# Designing a minibinder against yeast MTR2

The target was the mRNA transport regulator MTR2 from Saccharomyces cerevisiae.

Target sequence: MNTNSNTMVMNDANQAQITATFTKKILAHLDDPDSNKLAQFVQLFNPNNCRIIFNATPFAQATVFLQMWQNQVVQTQHALTGVDYHAIPGSGTLICNVNCKVRFDESGRDKMGQDATVPIQPNNTGNRNRPNDMNKPRPLWGPYFGISLQLIIDDRIFRNDFNGVISGFNYNMVYKPEDSLLKI

Starting binder sequence: MSDEERRERANLLRKLQIKLFGIIAENDPERAAELARRFEEETGIDLREYARLQAAYFKRHGRPSAALLEDFLKEI

A model of the two together, with the target as the first chain:
């Protein structure tokens, strides 16, 4: 038994818990409909070097990707199913392979509760059946999609520092249920 | 419009918006131009006109993406 093991070594179980907790935080940000929290999510991404891919579409800027997600992607609910990570010795970097599932609001509304109604051709015969200005309508949850998410993360997360720690974010829908009304 | 038609239109618009924002995010002008050409080839939609309609929609609804789209339109 090693008598000096306490403070100098972050054990694997503790690192795994911190990594899983941070992954859940990321998924919670993706699910959060509150646009006021977008800046908090943006702060997790490296402003100078971050590669983002969403279903084979690259985004060179985290700000633009996250505005797209907030305004264009429907309300989501992610569930983490597994995290596998590799700390790269001497690099200060983790590579995380995340498996999760996601279900979407299939009401036909965006994440802000509005129809995606911008016409391809101008159309002034507008929809008069807007949601009123009370609470947004309840989500109409569809079936789960299978998600593979690869992250490249600075190991500062183990020291409780989360600013600019994400340098890779590759989100892929690897299973799309046939009975979903959402066709991406 | 039927619920089915609304859903199909929403799915199409979502796919178009994802591609548009990917083009806006591109820092390399040569790469951005290539993505723009592919968008127009694959969809048959004029990118400038679509971006203009999106900017107007986001501005009307007070969304922050309106400024992003207006800046993009100045570059193309």

All structures and effects on binding were predicted by a model, and none was measured.

## Binder helices 1 and 3

The first mutant, R14F in binder helix 1, scored about level with the starting design and was not kept. The arginine had rested against target L182, and the phenylalanine also reached target Q72 and I184. However, the binder shifted and lost hydrogen bonds to target Q61 and Q72, so gains and losses may have cancelled.

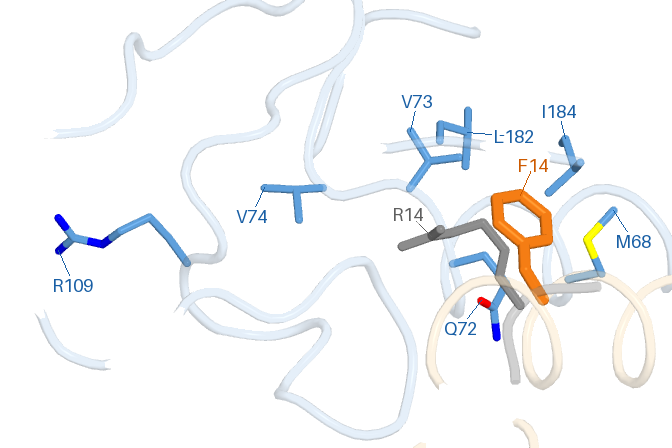
R14F near target Q72, L182 and I184, with the old side chain in gray, the new one in orange and target residues in blue. The close-ups each come from a single predicted structure, whose polar contacts are dashed; a bond that most other predictions lack is treated as absent in the text.

With L53Q in helix 3, computed binding was essentially unchanged, and the starting design stayed. The leucine had only grazed target P122, and the glutamine found no lasting partner in a shifted pose. There was apparently little to lose here.

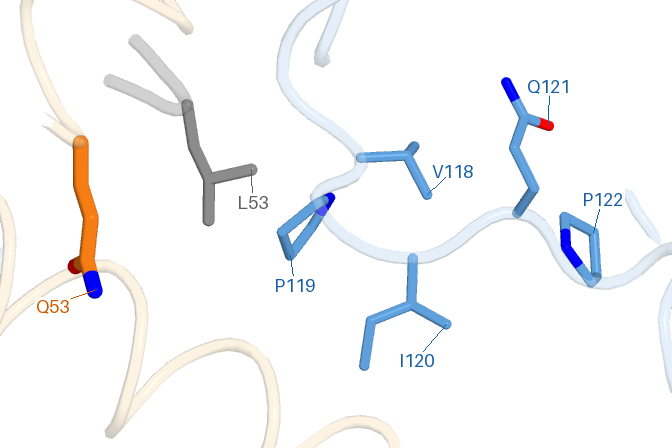
L53Q beside the target stretch from V118 to P122.

Combining L13E and Q17N in helix 1 probably impaired predicted binding, and the pair was dropped. Binder L13 had brushed target I120, while binder Q17 had hydrogen-bonded to target Q72. In the new pose both positions faced the target's C-terminal tail, with the glutamate against L181 and the asparagine bonded to the backbone of L181 and K183. This displacement may have been unfavorable, but neither swap could be singled out.

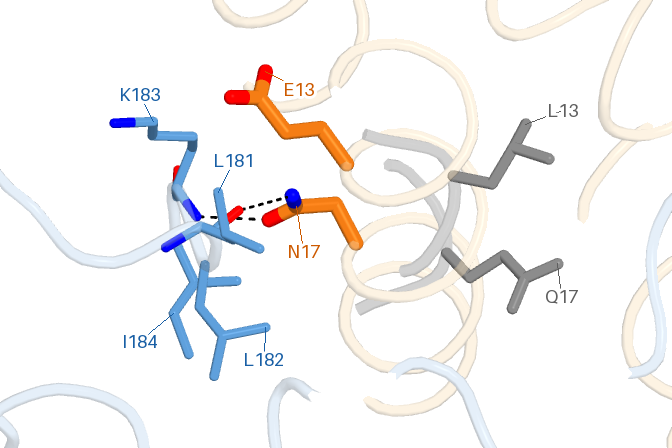
L13E and Q17N with target L181 to I184, the old binder laid onto the new pose.

Q17G in helix 1 was predicted to improve binding and gave the best design so far. Glycine gave up the hydrogen bond to target Q72 and only skimmed that residue and target M68. Elsewhere, binder I18, Y50 and Q54 gained contact with target I184, I120 and P119, respectively. Removing the side chain may have let neighboring surfaces fit together better, which can outweigh a hydrogen bond.

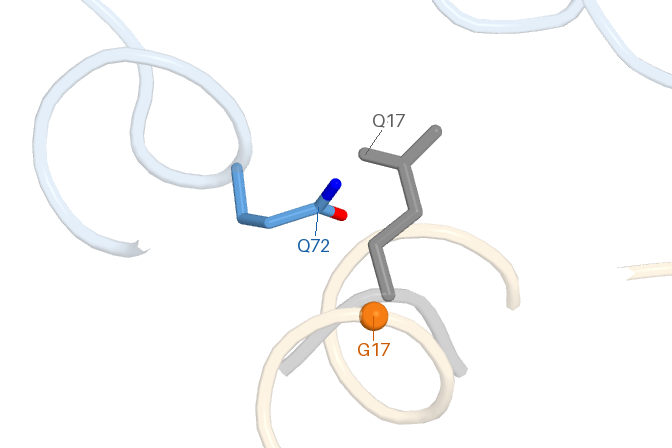
Q17G beside target Q72.

R7I, early in helix 1, raised computed binding and was carried forward with Q17G. Both side chains lay against target L181, but a branched hydrocarbon plausibly suited that leucine better than a flexible, charged arginine. Binder R14 also settled against target Q72, and binder N27 regained a hydrogen bond to target Q61.

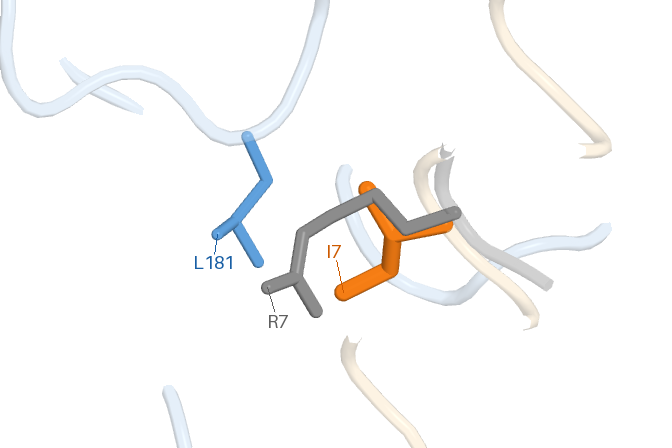
R7I beside target L181.

## The target surface from F59 to I120

The mutant carrying A25N in helix 1 and H61L in helix 3 scored far below the best design so far and was discarded. Binder A25 had fitted against target F59 and V64. The larger, polar asparagine bonded to the backbone of target A60 and Q61, but the binder moved, separating its I18 from target F54 and its F21 from target V64. The leucine still touched target Q114 but lacked the histidine's hydrogen bond. Crowding of the hydrophobic patch was a plausible cause, though the swaps were not tested separately.

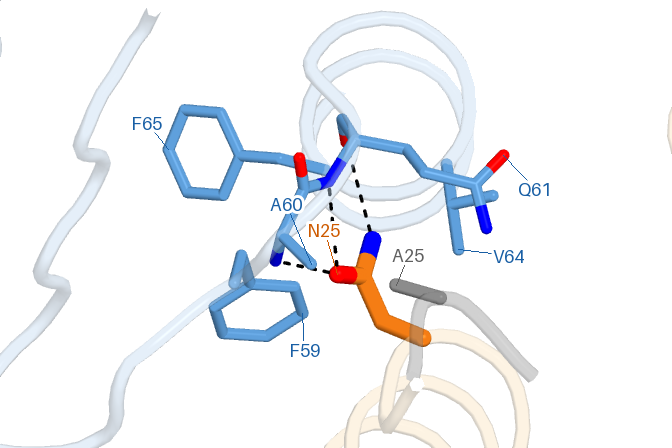
A25N among target F59, A60, Q61 and V64.

L13M in helix 1 with H61N in helix 3 made no clear difference in silico, and neither was retained. Binder L13 had lain along target T117, V118 and I120, and methionine offered similar nonpolar contact with target P119 and I120. The asparagine preserved the hydrogen bond to target Q114, so each replacement seemed to do much of its predecessor's job.

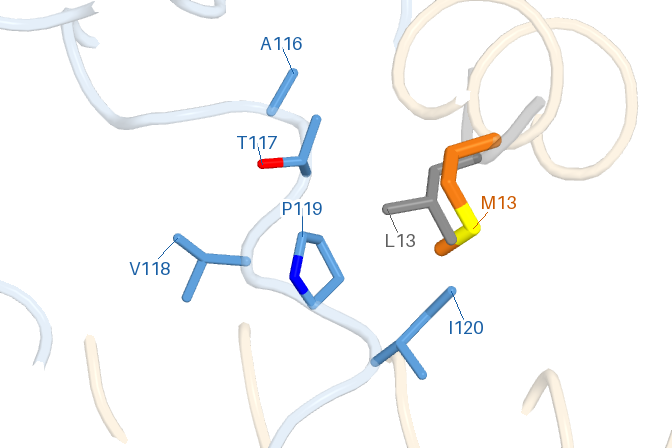
L13M along the target loop from A116 to I120.

Pairing L13R in helix 1 with R63E, in the loop after helix 3, left computed binding about where it was, so the pair was set aside. In a shifted pose, binder position 13 traded its earlier partners for target A116 and the backbone of target N71. The charge reversal at binder position 63 removed a salt bridge to target D110 and a hydrogen bond to target N71. The glutamate's new contacts with target S35 and M112 may have helped compensate.

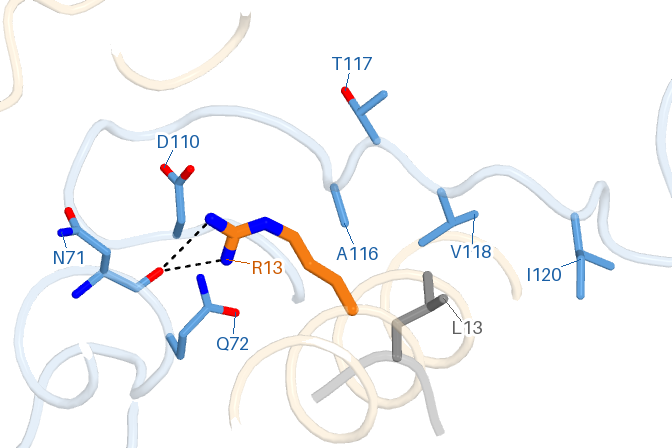
L13R with target N71, A116, T117, V118 and I120.

## The target's C-terminal tail

N11Y in helix 1 with Y57I in helix 3 was predicted to impair binding severely and was rejected. The amide of binder N11 had hydrogen-bonded to the backbone of target L181 and K183. The bulky tyrosine bonded to the backbone of target D105 instead, and the pose changed. Binder Y57 had engaged target V118 and the backbone of target D115, whereas isoleucine held no stable contact. Either loss could have driven the decline.

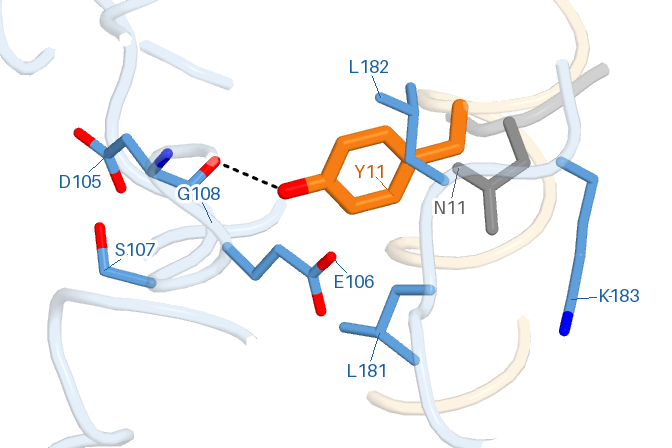
N11Y with target D105 to G108 and L181 to K183.

With N11D in helix 1 and Y50M in helix 3, computed binding went down sharply, and the swaps were abandoned. The model could not place the binder reliably, leaving no new contacts to interpret. Binder Y50 had lacked a steady partner, which made N11D the likelier cause. An aspartate side chain cannot donate hydrogen bonds to the target backbone as asparagine can.

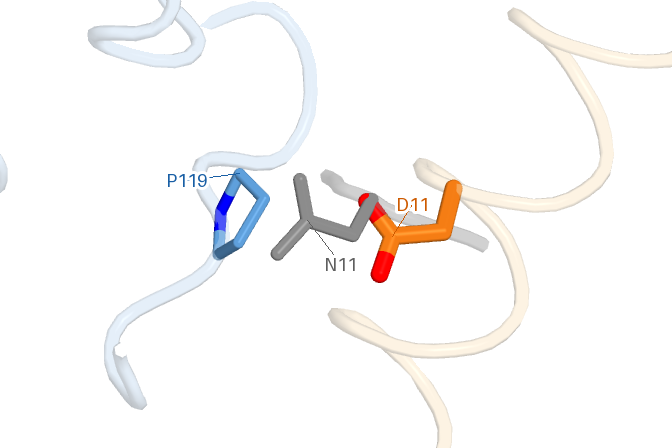
N11D with target P119, the old binder laid onto the new pose.

R14F in helix 1, now made alongside the retained Q17G and R7I, greatly underperformed in silico and was not adopted. Binder R14 had come to lie against target Q72, L182 and I184 while hydrogen-bonding to the Q72 backbone. With phenylalanine, whose ring cannot supply that bond, no dependable pose emerged. The same swap had been neutral in the starting design, suggesting that the arginine grew more important as its contacts developed.

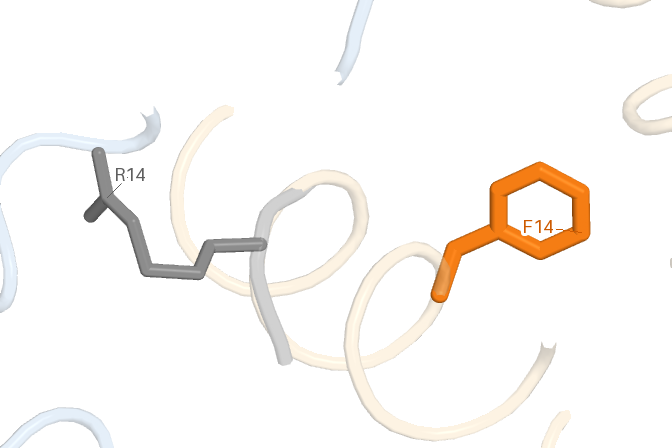
R14F, with the old binder laid onto the new pose.

## Target N71, F59 and the surrounding loops

The mutant with I45M, in the loop before helix 3, and F58N, within that helix, scored far below the best design so far and went no further. Binder position 45 lost only a glancing contact with target I120. At binder position 58, a hydrogen bond to target N71 replaced the ring's packing against it. The binder shifted and lost hydrogen bonds to target Q61, so the ring may have helped hold its orientation, although its role was not isolated.

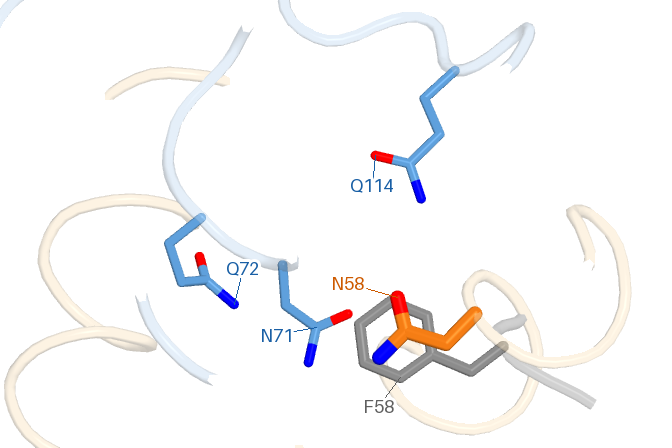
F58N with target N71, Q72 and Q114.

G22E in helix 1 with L53Q in helix 3 outperformed the best design so far in silico and replaced it. Binder G22 had scarcely reached target T57 and F59, whereas glutamate lay against both, perhaps through its methylene groups. Binder position 53 moved from target I120 to P122. The earlier neutral result for L53Q pointed toward G22E as the source of the gain, but that test had used a different background.

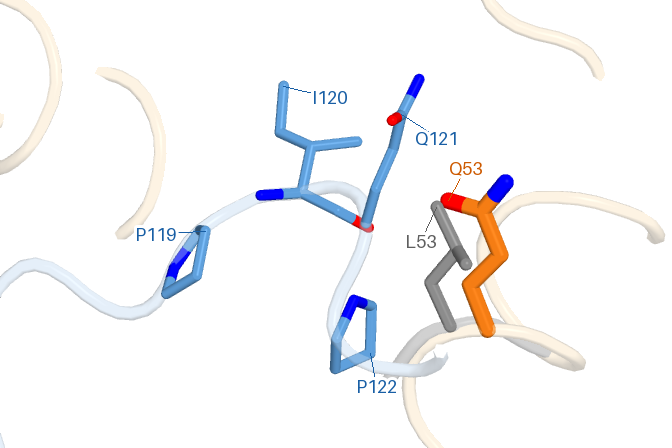
L53Q beside target P119 to P122.

When L13E in helix 1 was combined with F58Y in helix 3, computed binding went up, and both were kept. Tyrosine preserved the ring contact with target N71 and added a hydrogen bond to target Q72. The glutamate kept contact with target T117 but gave up the leucine's contacts with target V118 to I120, while binder R6 and A10 reached target G108. The added hydrogen bond was a reasonable explanation, but the gain belonged to the pair.

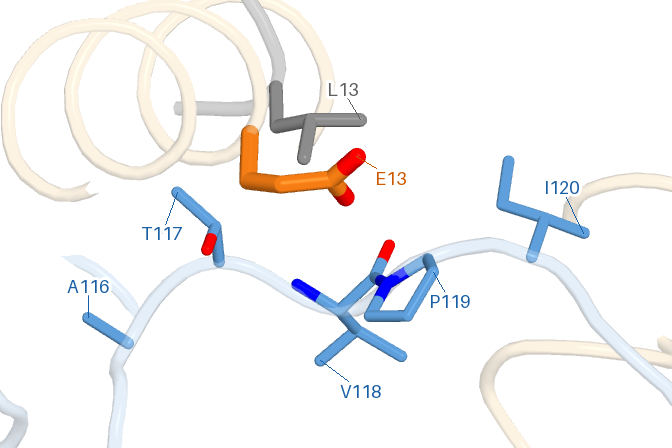
L13E along target A116 to I120.

R60Y in helix 3 with P64H in the following loop scored on a par with the best design so far and was not carried forward. Binder position 60 exchanged contact with target N123 for a hydrogen bond to target T125. The histidine bonded to target S35, which the proline had simply touched. Binder R14, however, lost its bond to the backbone of target K183, possibly offsetting these additions.

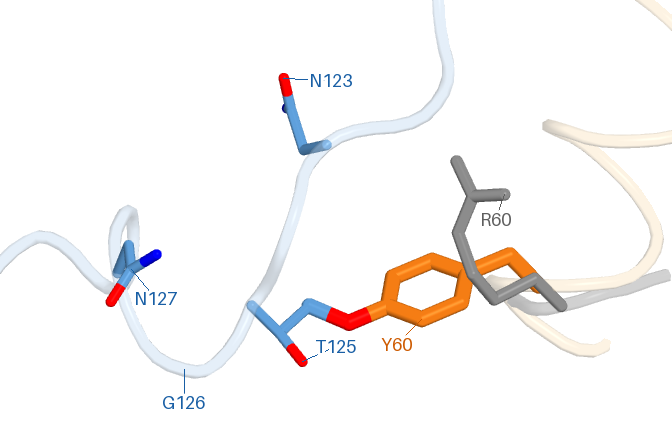
R60Y near target N123, T125, G126 and N127.

## The whole interface

The best design overall carried R7I, L13E, Q17G, G22E, L53Q and F58Y. It scored far above the starting design, and its interface was predicted with confidence.

Final binder sequence: MSDEERIERANLERKLGIKLFEIIAENDPERAAELARRFEEETGIDLREYARQQAAYYKRHGRPSAALLEDFLKEI

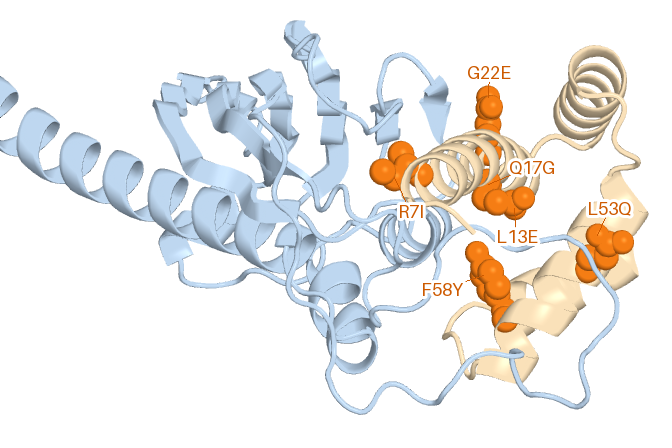
The final complex, with the target in pale blue, the binder in pale orange and side chains that differ from the start as orange spheres.

At the target's tail, the predictions favored a binder with a hydrophobic side chain at position 7, a backbone-bonding asparagine at 11 and an arginine at 14 that also reached target Q72. The target patch of F59, V64 and M68 was covered by nonpolar binder residues I18, F21, I24 and A25. Glycine was preferred at binder position 17, and glutamate at 22 was part of a favorable pair.

Against target N71 and Q72, the predictions favored designs with an aromatic ring at binder position 58, especially one able to hydrogen-bond. Nearby, binder R63 and S65 supplied polar contacts. Binder positions 13 and 53 tolerated both polar and nonpolar side chains.

The clearest change to avoid was phenylalanine at binder position 14 once the arginine linked target Q72 to the tail. On the less direct evidence of paired swaps, the predictions also disfavored tyrosine or aspartate at binder position 11, a larger polar residue at 25, and loss of the ring at 57 or 58.